Designing a minibinder against a Streptomyces UDP binding domain

The binder covered a largely hydrophobic surface, fringed with charged side chains, where helices, strands and loops met on a UDP binding domain-containing protein from Streptomyces.

Target sequence: MPHPYPPEFRARAIAMLGAAFKASTNDVRESPALAAAGRLHECGARVTVHDPVAIPTAARRHPELEYASDVAGAVAGADVVVVGTEWPQYQEIGPEALAGLVTGRTVVDFRNVLVGDRWAAAGWTVHPVGRPSTTPAKYDA

The starting design was a helical minibinder of 81 residues: PLSSQEFLVLYIQAVLLLMEYHMQVARVGSPEDPEVQRIKNLIVDVVKKANPGLTKEEISKRLDVIFESEKALIDLLRLQQ

In silico complex, binder last:
């Protein structure tokens, strides 16, 4: 099938952090994050999904996606990282540790759980929902 | 115009919100629900960033017609590209 979607997705790598509907469950049936991962893949992006408990359930529903057993594996080479489920593990991520693994220091904080200023201080552009984005600050010497 | 990266981010946000919109409509059984309408307004804001020349009212009316199709949403995001 031809890809009717724009070329911005060809050869783009996206890390989806979260597959479960919400934290503390393995239920993916009403998960916007997993549904969006499937759609982004259909648009031609390479999507890798991580979730602390829901990978077996997610893989049965979306066998076409890639899955990583840890956050580092999911974000390796990513142009954009998405926080799709509000797991405490994702709130505790050290942005400095991930900065060396990604191709682009851009995070979409769909669940508004990241501390934007901390991520920006580590060189990330942070895109929350319904709030202004946070960009890396310039600094004086 | 938007850079390639800016458009990718807006599209990711729009897709996530569209999936959230549909999941909430299915859960509550009504598009008039306040939480469903809040999500729709977030989608309006994303589309407005991609199409500054459209009013939010124009975008909202177009979204009411096209919510069943991700392709139509992509077309709306690119309307002024």

Its first helix made most of the contacts, running from the target's Phe9 and Arg12 past Leu40 and Ala36 to Pro32 and Phe110. Its fourth helix lay beside the target's N-terminal loop. Each mutant was built on the best design so far, the baseline, and compared with it. All structures and effects on binding here were a model's plausible estimates, and none was measured.

F7M/M23F, both in the first helix, had a positive predicted effect and became the baseline. Binder Phe7 had rested on the target's Pro6 and Glu8, whereas Met7 only grazed Glu8, and the binder's Tyr11 shifted toward those residues from Leu40 and Cys43. Phe23 kept methionine's contacts with the target's Glu30, Ser31 and Pro32 and added Ala35. Either substitution could have supplied the gain.

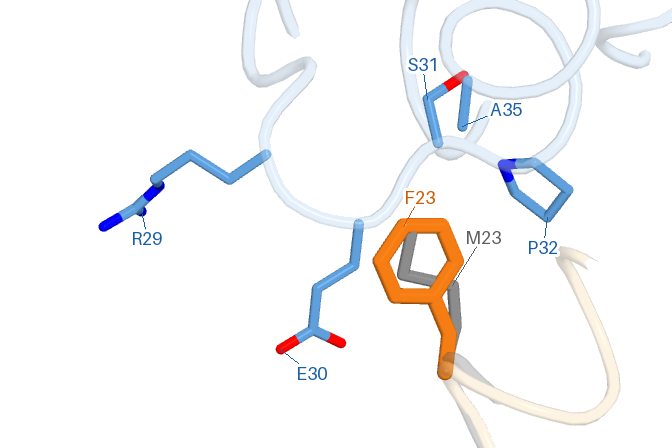
M23F beside the target's Glu30, Ser31, Pro32 and Ala35, with the old side chain gray, the new one orange and target residues blue. Throughout, dashed lines are the polar contacts of just the one model drawn; the discussion ignores those that don't recur across predictions.

For Q5R, early in the first helix, the predicted effect was neutral, and the baseline stood. Glutamine had hydrogen bonded to the target's Arg12, Thr106 and Asp79 backbone. Arginine kept the backbone bond and added a salt bridge to Asp79, but lost the other bonds and brought positive charge near Arg12. These changes plausibly cancelled.

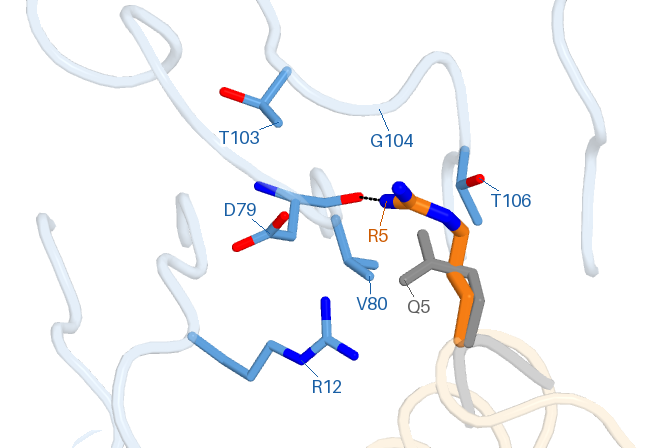
Q5R with the target's Arg12, Asp79 and Thr106.

R27A/E70D was also neutral in the prediction and was set aside. Alanine in the first helix gave up Arg27's salt bridge to the target's Glu30, suggesting that this bridge was dispensable. In the loop before the fourth helix, the shorter Asp70 still paired with the target's Arg39 while avoiding the like charge of Glu42.

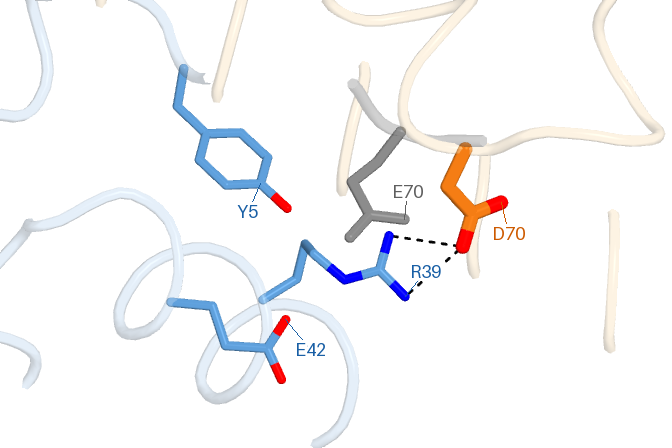
E70D with the target's Arg39 and Glu42.

The predicted effect of L8Q/L16F, both in the first helix, was negative, so it was dropped. Binder Leu8 had packed against the target's Phe9, Arg12 and Val80. Glutamine lost Val80 but hydrogen bonded to Arg12 and the Glu8 backbone. Phe16 extended leucine's contacts with the target's Ala36 and Phe110 to Met16, Pro32, Ala33, Gly84 and Arg111. A polar group at a hydrophobic site or crowding by the ring may have outweighed the added contacts.

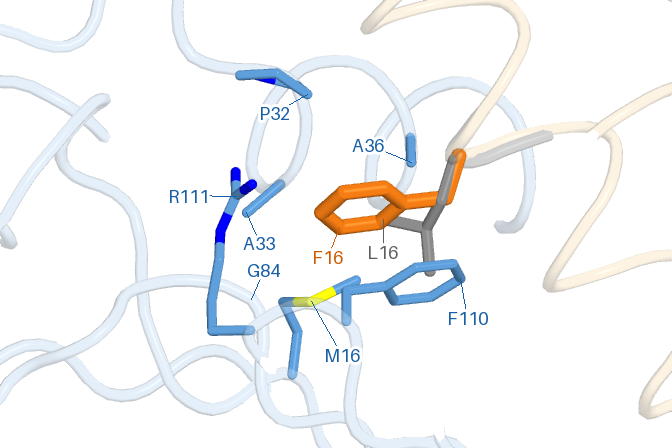
L16F among the target's Met16, Pro32, Ala33, Ala36 and Phe110.

F23Y/K71F gave a neutral predicted effect and was not kept. Tyr23 still touched the target's Glu30 and Pro32 but lost Ser31 and Ala35, and the bridge from binder Arg27 disappeared. In the binder's loop, Phe71 lay against the target's His3 and Tyr5, where lysine had met Pro4 and Tyr5. Both edges of the interface seemed tolerant.

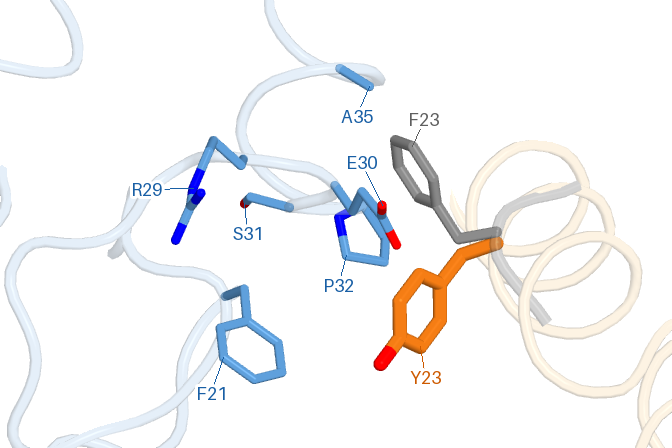
F23Y near the target's Glu30, Ser31, Pro32 and Ala35.

With Q13F, in the middle of the first helix, the predicted effect was again neutral, leaving the baseline in place. Glutamine had only brushed the target's Val108, His127 and Pro128, whereas phenylalanine packed against these and Val129. A ring suited such neighbors chemically, and the contacts did not explain why it brought no gain.

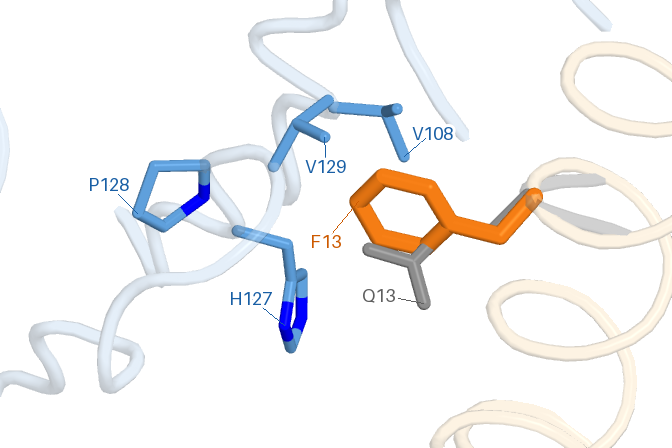
Q13F with the target's Val108, His127, Pro128 and Val129.

I74L, in the fourth helix, produced a positive predicted effect and was carried forward. Isoleucine had touched the target's Tyr5, Pro6 and Phe9, and leucine touched only Pro6, so added packing could not account for the result. Leucine branches farther from the backbone and generally suits a helix better, which may have helped.

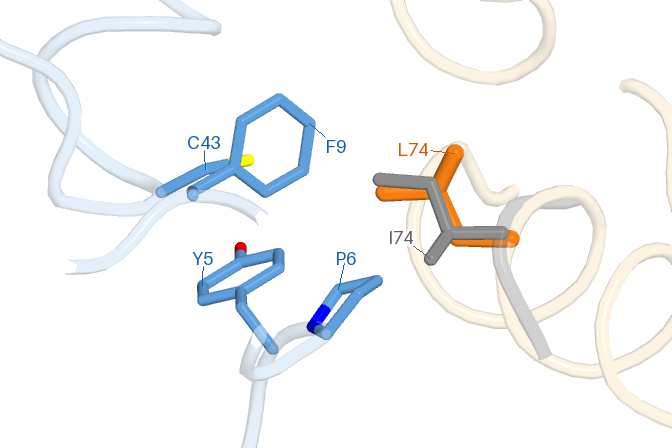
I74L beside the target's Tyr5, Pro6 and Phe9.

M7F/E20Q, in the first helix, had a negative predicted effect and was discarded. The restored Phe7 scarcely reached the target's Glu8, against which Met7 now packed, and binder Tyr11 regained Leu40 and Cys43. Gln20 stayed on the target's Pro32 and Phe110 but, being uncharged, lost glutamate's salt bridge to Arg111. This pair alone could not show which change was costly.

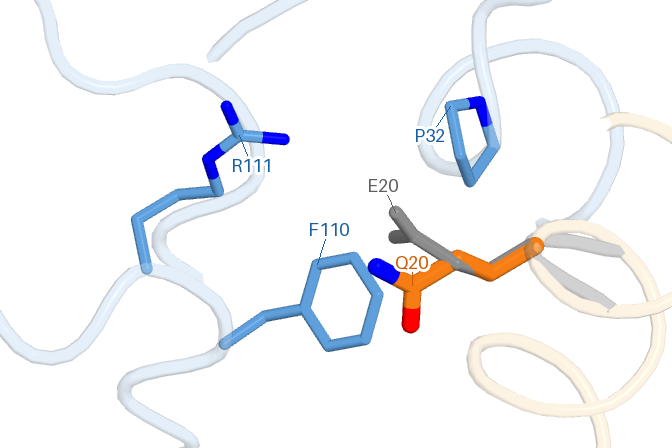
E20Q with the target's Pro32, Phe110 and Arg111.

The predicted effect was likewise negative for S4K/M7F, near the start of the first helix, and the baseline remained. Ser4 had hydrogen bonded to the target's Arg12, whereas lysine lay against Glu8. Phe7 met the target's Phe9 instead of Glu8. Two losing mutants now shared M7F, which cast suspicion on the ring, although the lost serine bond could also have mattered.

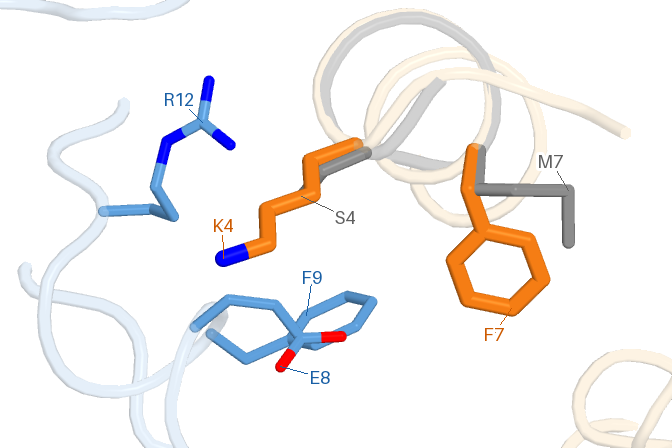
S4K and M7F beside the target's Glu8, Phe9 and Arg12.

L17N came out neutral in its predicted effect and was not adopted. This first-helix leucine had packed against the target's Phe110, which the polar asparagine hardly reached. The contact was apparently peripheral, perhaps because binder residues 16 and 20 also covered that ring.

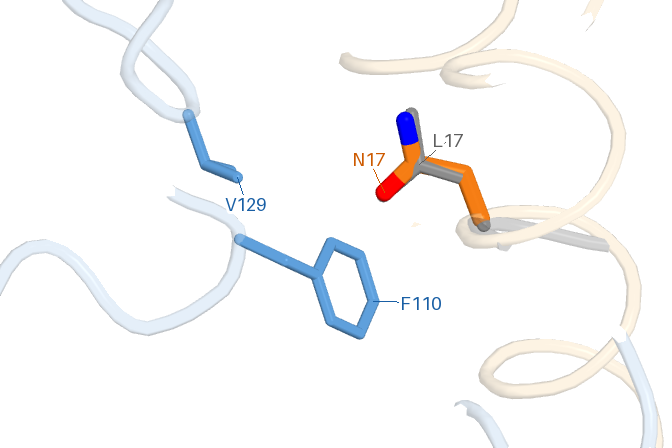
L17N near the target's Phe110 and Val129.

For V9A/R27S, both in the first helix, the predicted effect was negative, and the mutant was dropped. Ala9 still touched the target's His127, though with less hydrophobic bulk than valine. Ser27 lost the salt bridge to the target's Glu30. Because that loss had been tolerated in R27A/E70D, the smaller residue at position 9 was the likelier cause, though it was never tested alone.

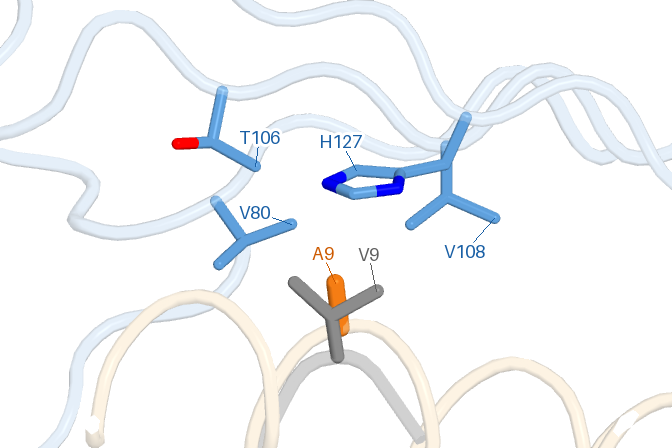
V9A with the target's Val80, Thr106, Val108 and His127.

E20Q/Q80M had a positive predicted effect and became the new baseline. Gln20 again kept the target's Pro32 and Phe110 while giving up the Arg111 salt bridge. Position 80, in the binder's fourth helix, made no lasting target contact before or after. Elsewhere, binder Glu70 lost its bridge to the target's Arg39, binder Met19 and Leu73 packed against that arginine, and binder Leu77 replaced Arg78 on the target's Pro6. This repacking may have helped, but neither mutation could be credited separately. The result also pointed toward M7F as the problem in M7F/E20Q.

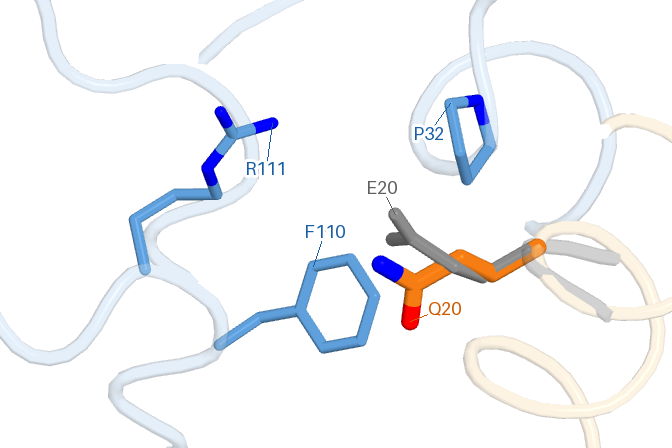
E20Q beside the target's Pro32, Phe110 and Arg111.

The predicted effect of L16I/L77F was neutral, so the baseline held. In the first helix, Ile16 preserved leucine's contacts with the target's Ala36 and Phe110, as might be expected of a similar hydrophobic side chain. In the fourth, Phe77 reached beyond the target's Pro6 to Tyr5, Phe9 and Cys43, with no net benefit to the pair.

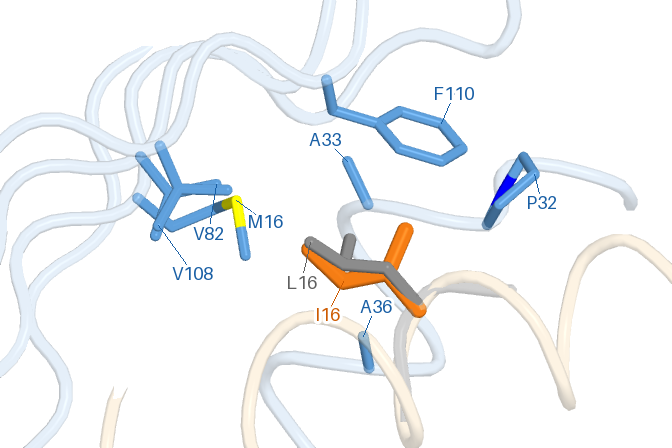
L16I among the target's Pro32, Ala36, Val82 and Phe110.

Q5E/V15I, in the first helix, was neutral in the prediction and was left behind. Glu5 exchanged glutamine's hydrogen bonds for a salt bridge with the target's Arg12. Ile15 added the target's Phe9 to valine's contacts with Ala36 and Leu40, while binder Ile12 lost Leu40. Both changes looked like even trades.

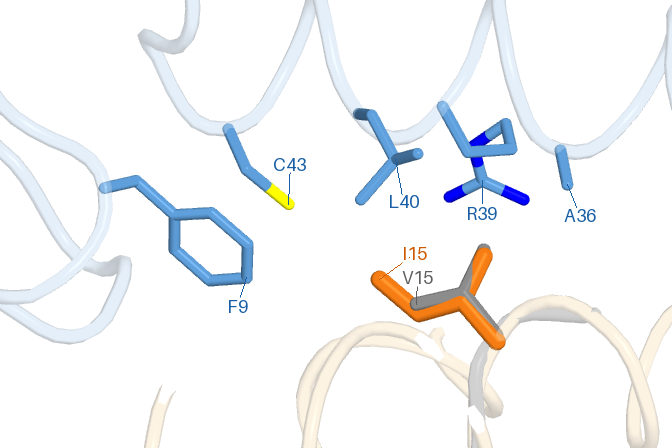
V15I with the target's Phe9, Ala36 and Leu40.

V15R/L16Q, at the center of the first helix, had a strongly negative predicted effect and was rejected. Arg15 kept the target's Ala36 but lost Leu40 and placed positive charge beside Arg39. Gln16 still touched the target's Ala36 and Phe110, now with a polar amide. Charge repulsion and the cost of removing polar groups from water probably contributed, though the two mutations were not separated.

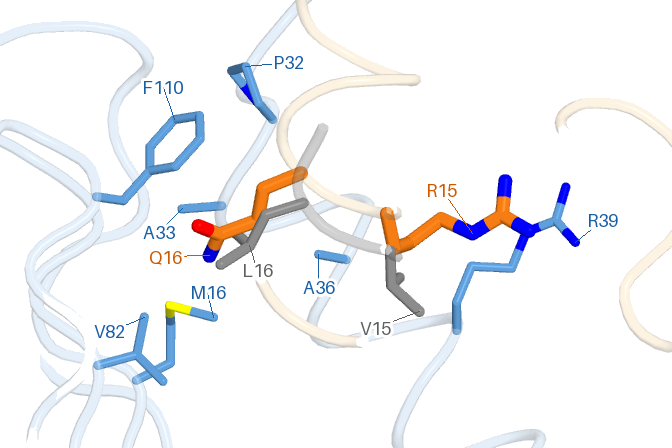
V15R and L16Q near the target's Ala36, Arg39 and Phe110.

F23R, late in the first helix, yielded a neutral predicted effect and was not retained. Like tyrosine before it, arginine kept the target's Glu30 and Pro32 and lost Ser31 and Ala35. The position evidently did not require a ring, perhaps because a long side chain could cover the proline while its tip stayed in water.

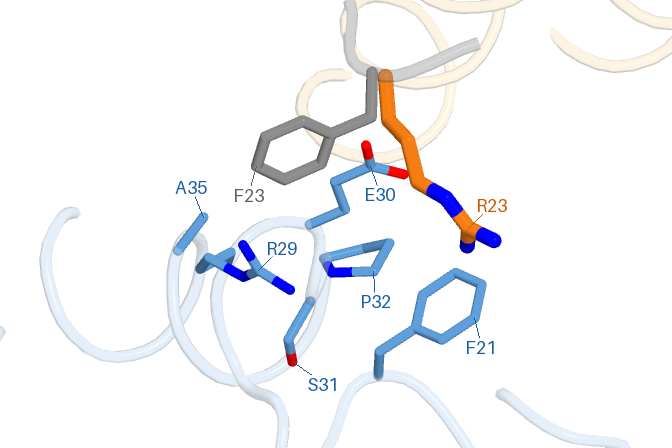
F23R beside the target's Glu30, Ser31, Pro32 and Ala35.

For M19R/R78K the predicted effect was strongly negative, and the baseline was kept. Met19, in the first helix, had spanned the target's Pro32, Ala35, Ala36 and Arg39. Arginine held only Pro32 and Ala35 and brought like charge close to Arg39. In the fourth helix, Lys78 lost only a faint contact with the target's Pro4. M19R was therefore the likelier cause, echoing the arginine at position 15.

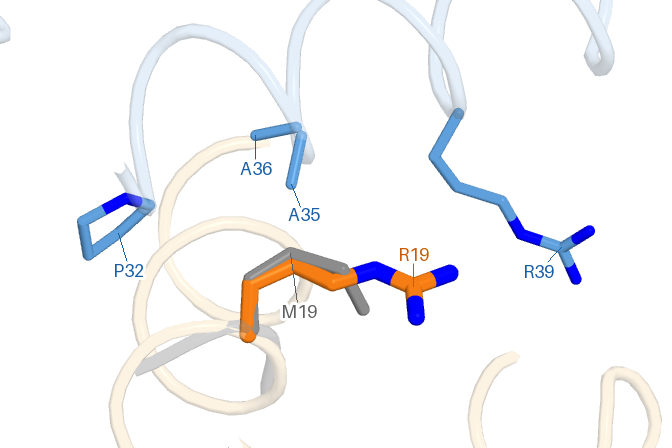
M19R with the target's Pro32, Ala35, Ala36 and Arg39.

The best design overall carried F7M/E20Q/M23F/I74L/Q80M, and together these had a strongly positive predicted effect relative to the start.

Final sequence: PLSSQEMLVLYIQAVLLLMQYHFQVARVGSPEDPEVQRIKNLIVDVVKKANPGLTKEEISKRLDVIFESEKALLDLLRLMQ

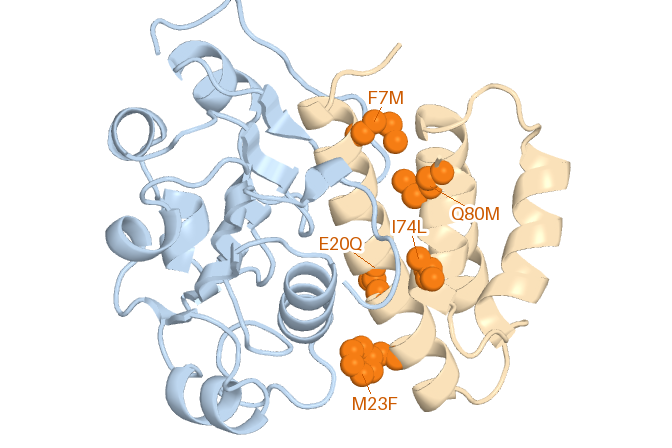
The whole final complex, with the target pale blue, the binder pale orange and the side chains that differ from the start as orange spheres.

For this target, the predictions favored a hydrophobic stripe along the binder's first helix. Leu8 and Ile12 covered the target's Phe9, Ile14, Leu40 and Val80, while Val15, Leu16 and Met19 covered the patch around Ala36 and Phe110. Medium-sized nonpolar side chains suited this stripe, with isoleucine tolerated at 15 and 16, although Ile12 itself was never varied. Around it, the predictions leaned toward valine over alanine at 9, methionine over phenylalanine at 7, and polar residues at 4 and 5 facing the target's Arg12. Leucine at 74, beside the target's N-terminal loop, was the one gain traced to a single mutation.

Binder positions 5, 13, 17 and 23 accepted quite different side chains, and the salt bridges from 20, 27 and 70 appeared dispensable. The choices to avoid, all inferred from paired mutations, were glutamine at 8 or 16, possibly a bulky ring at 16, and above all arginine at 15 or 19, next to the target's Arg39.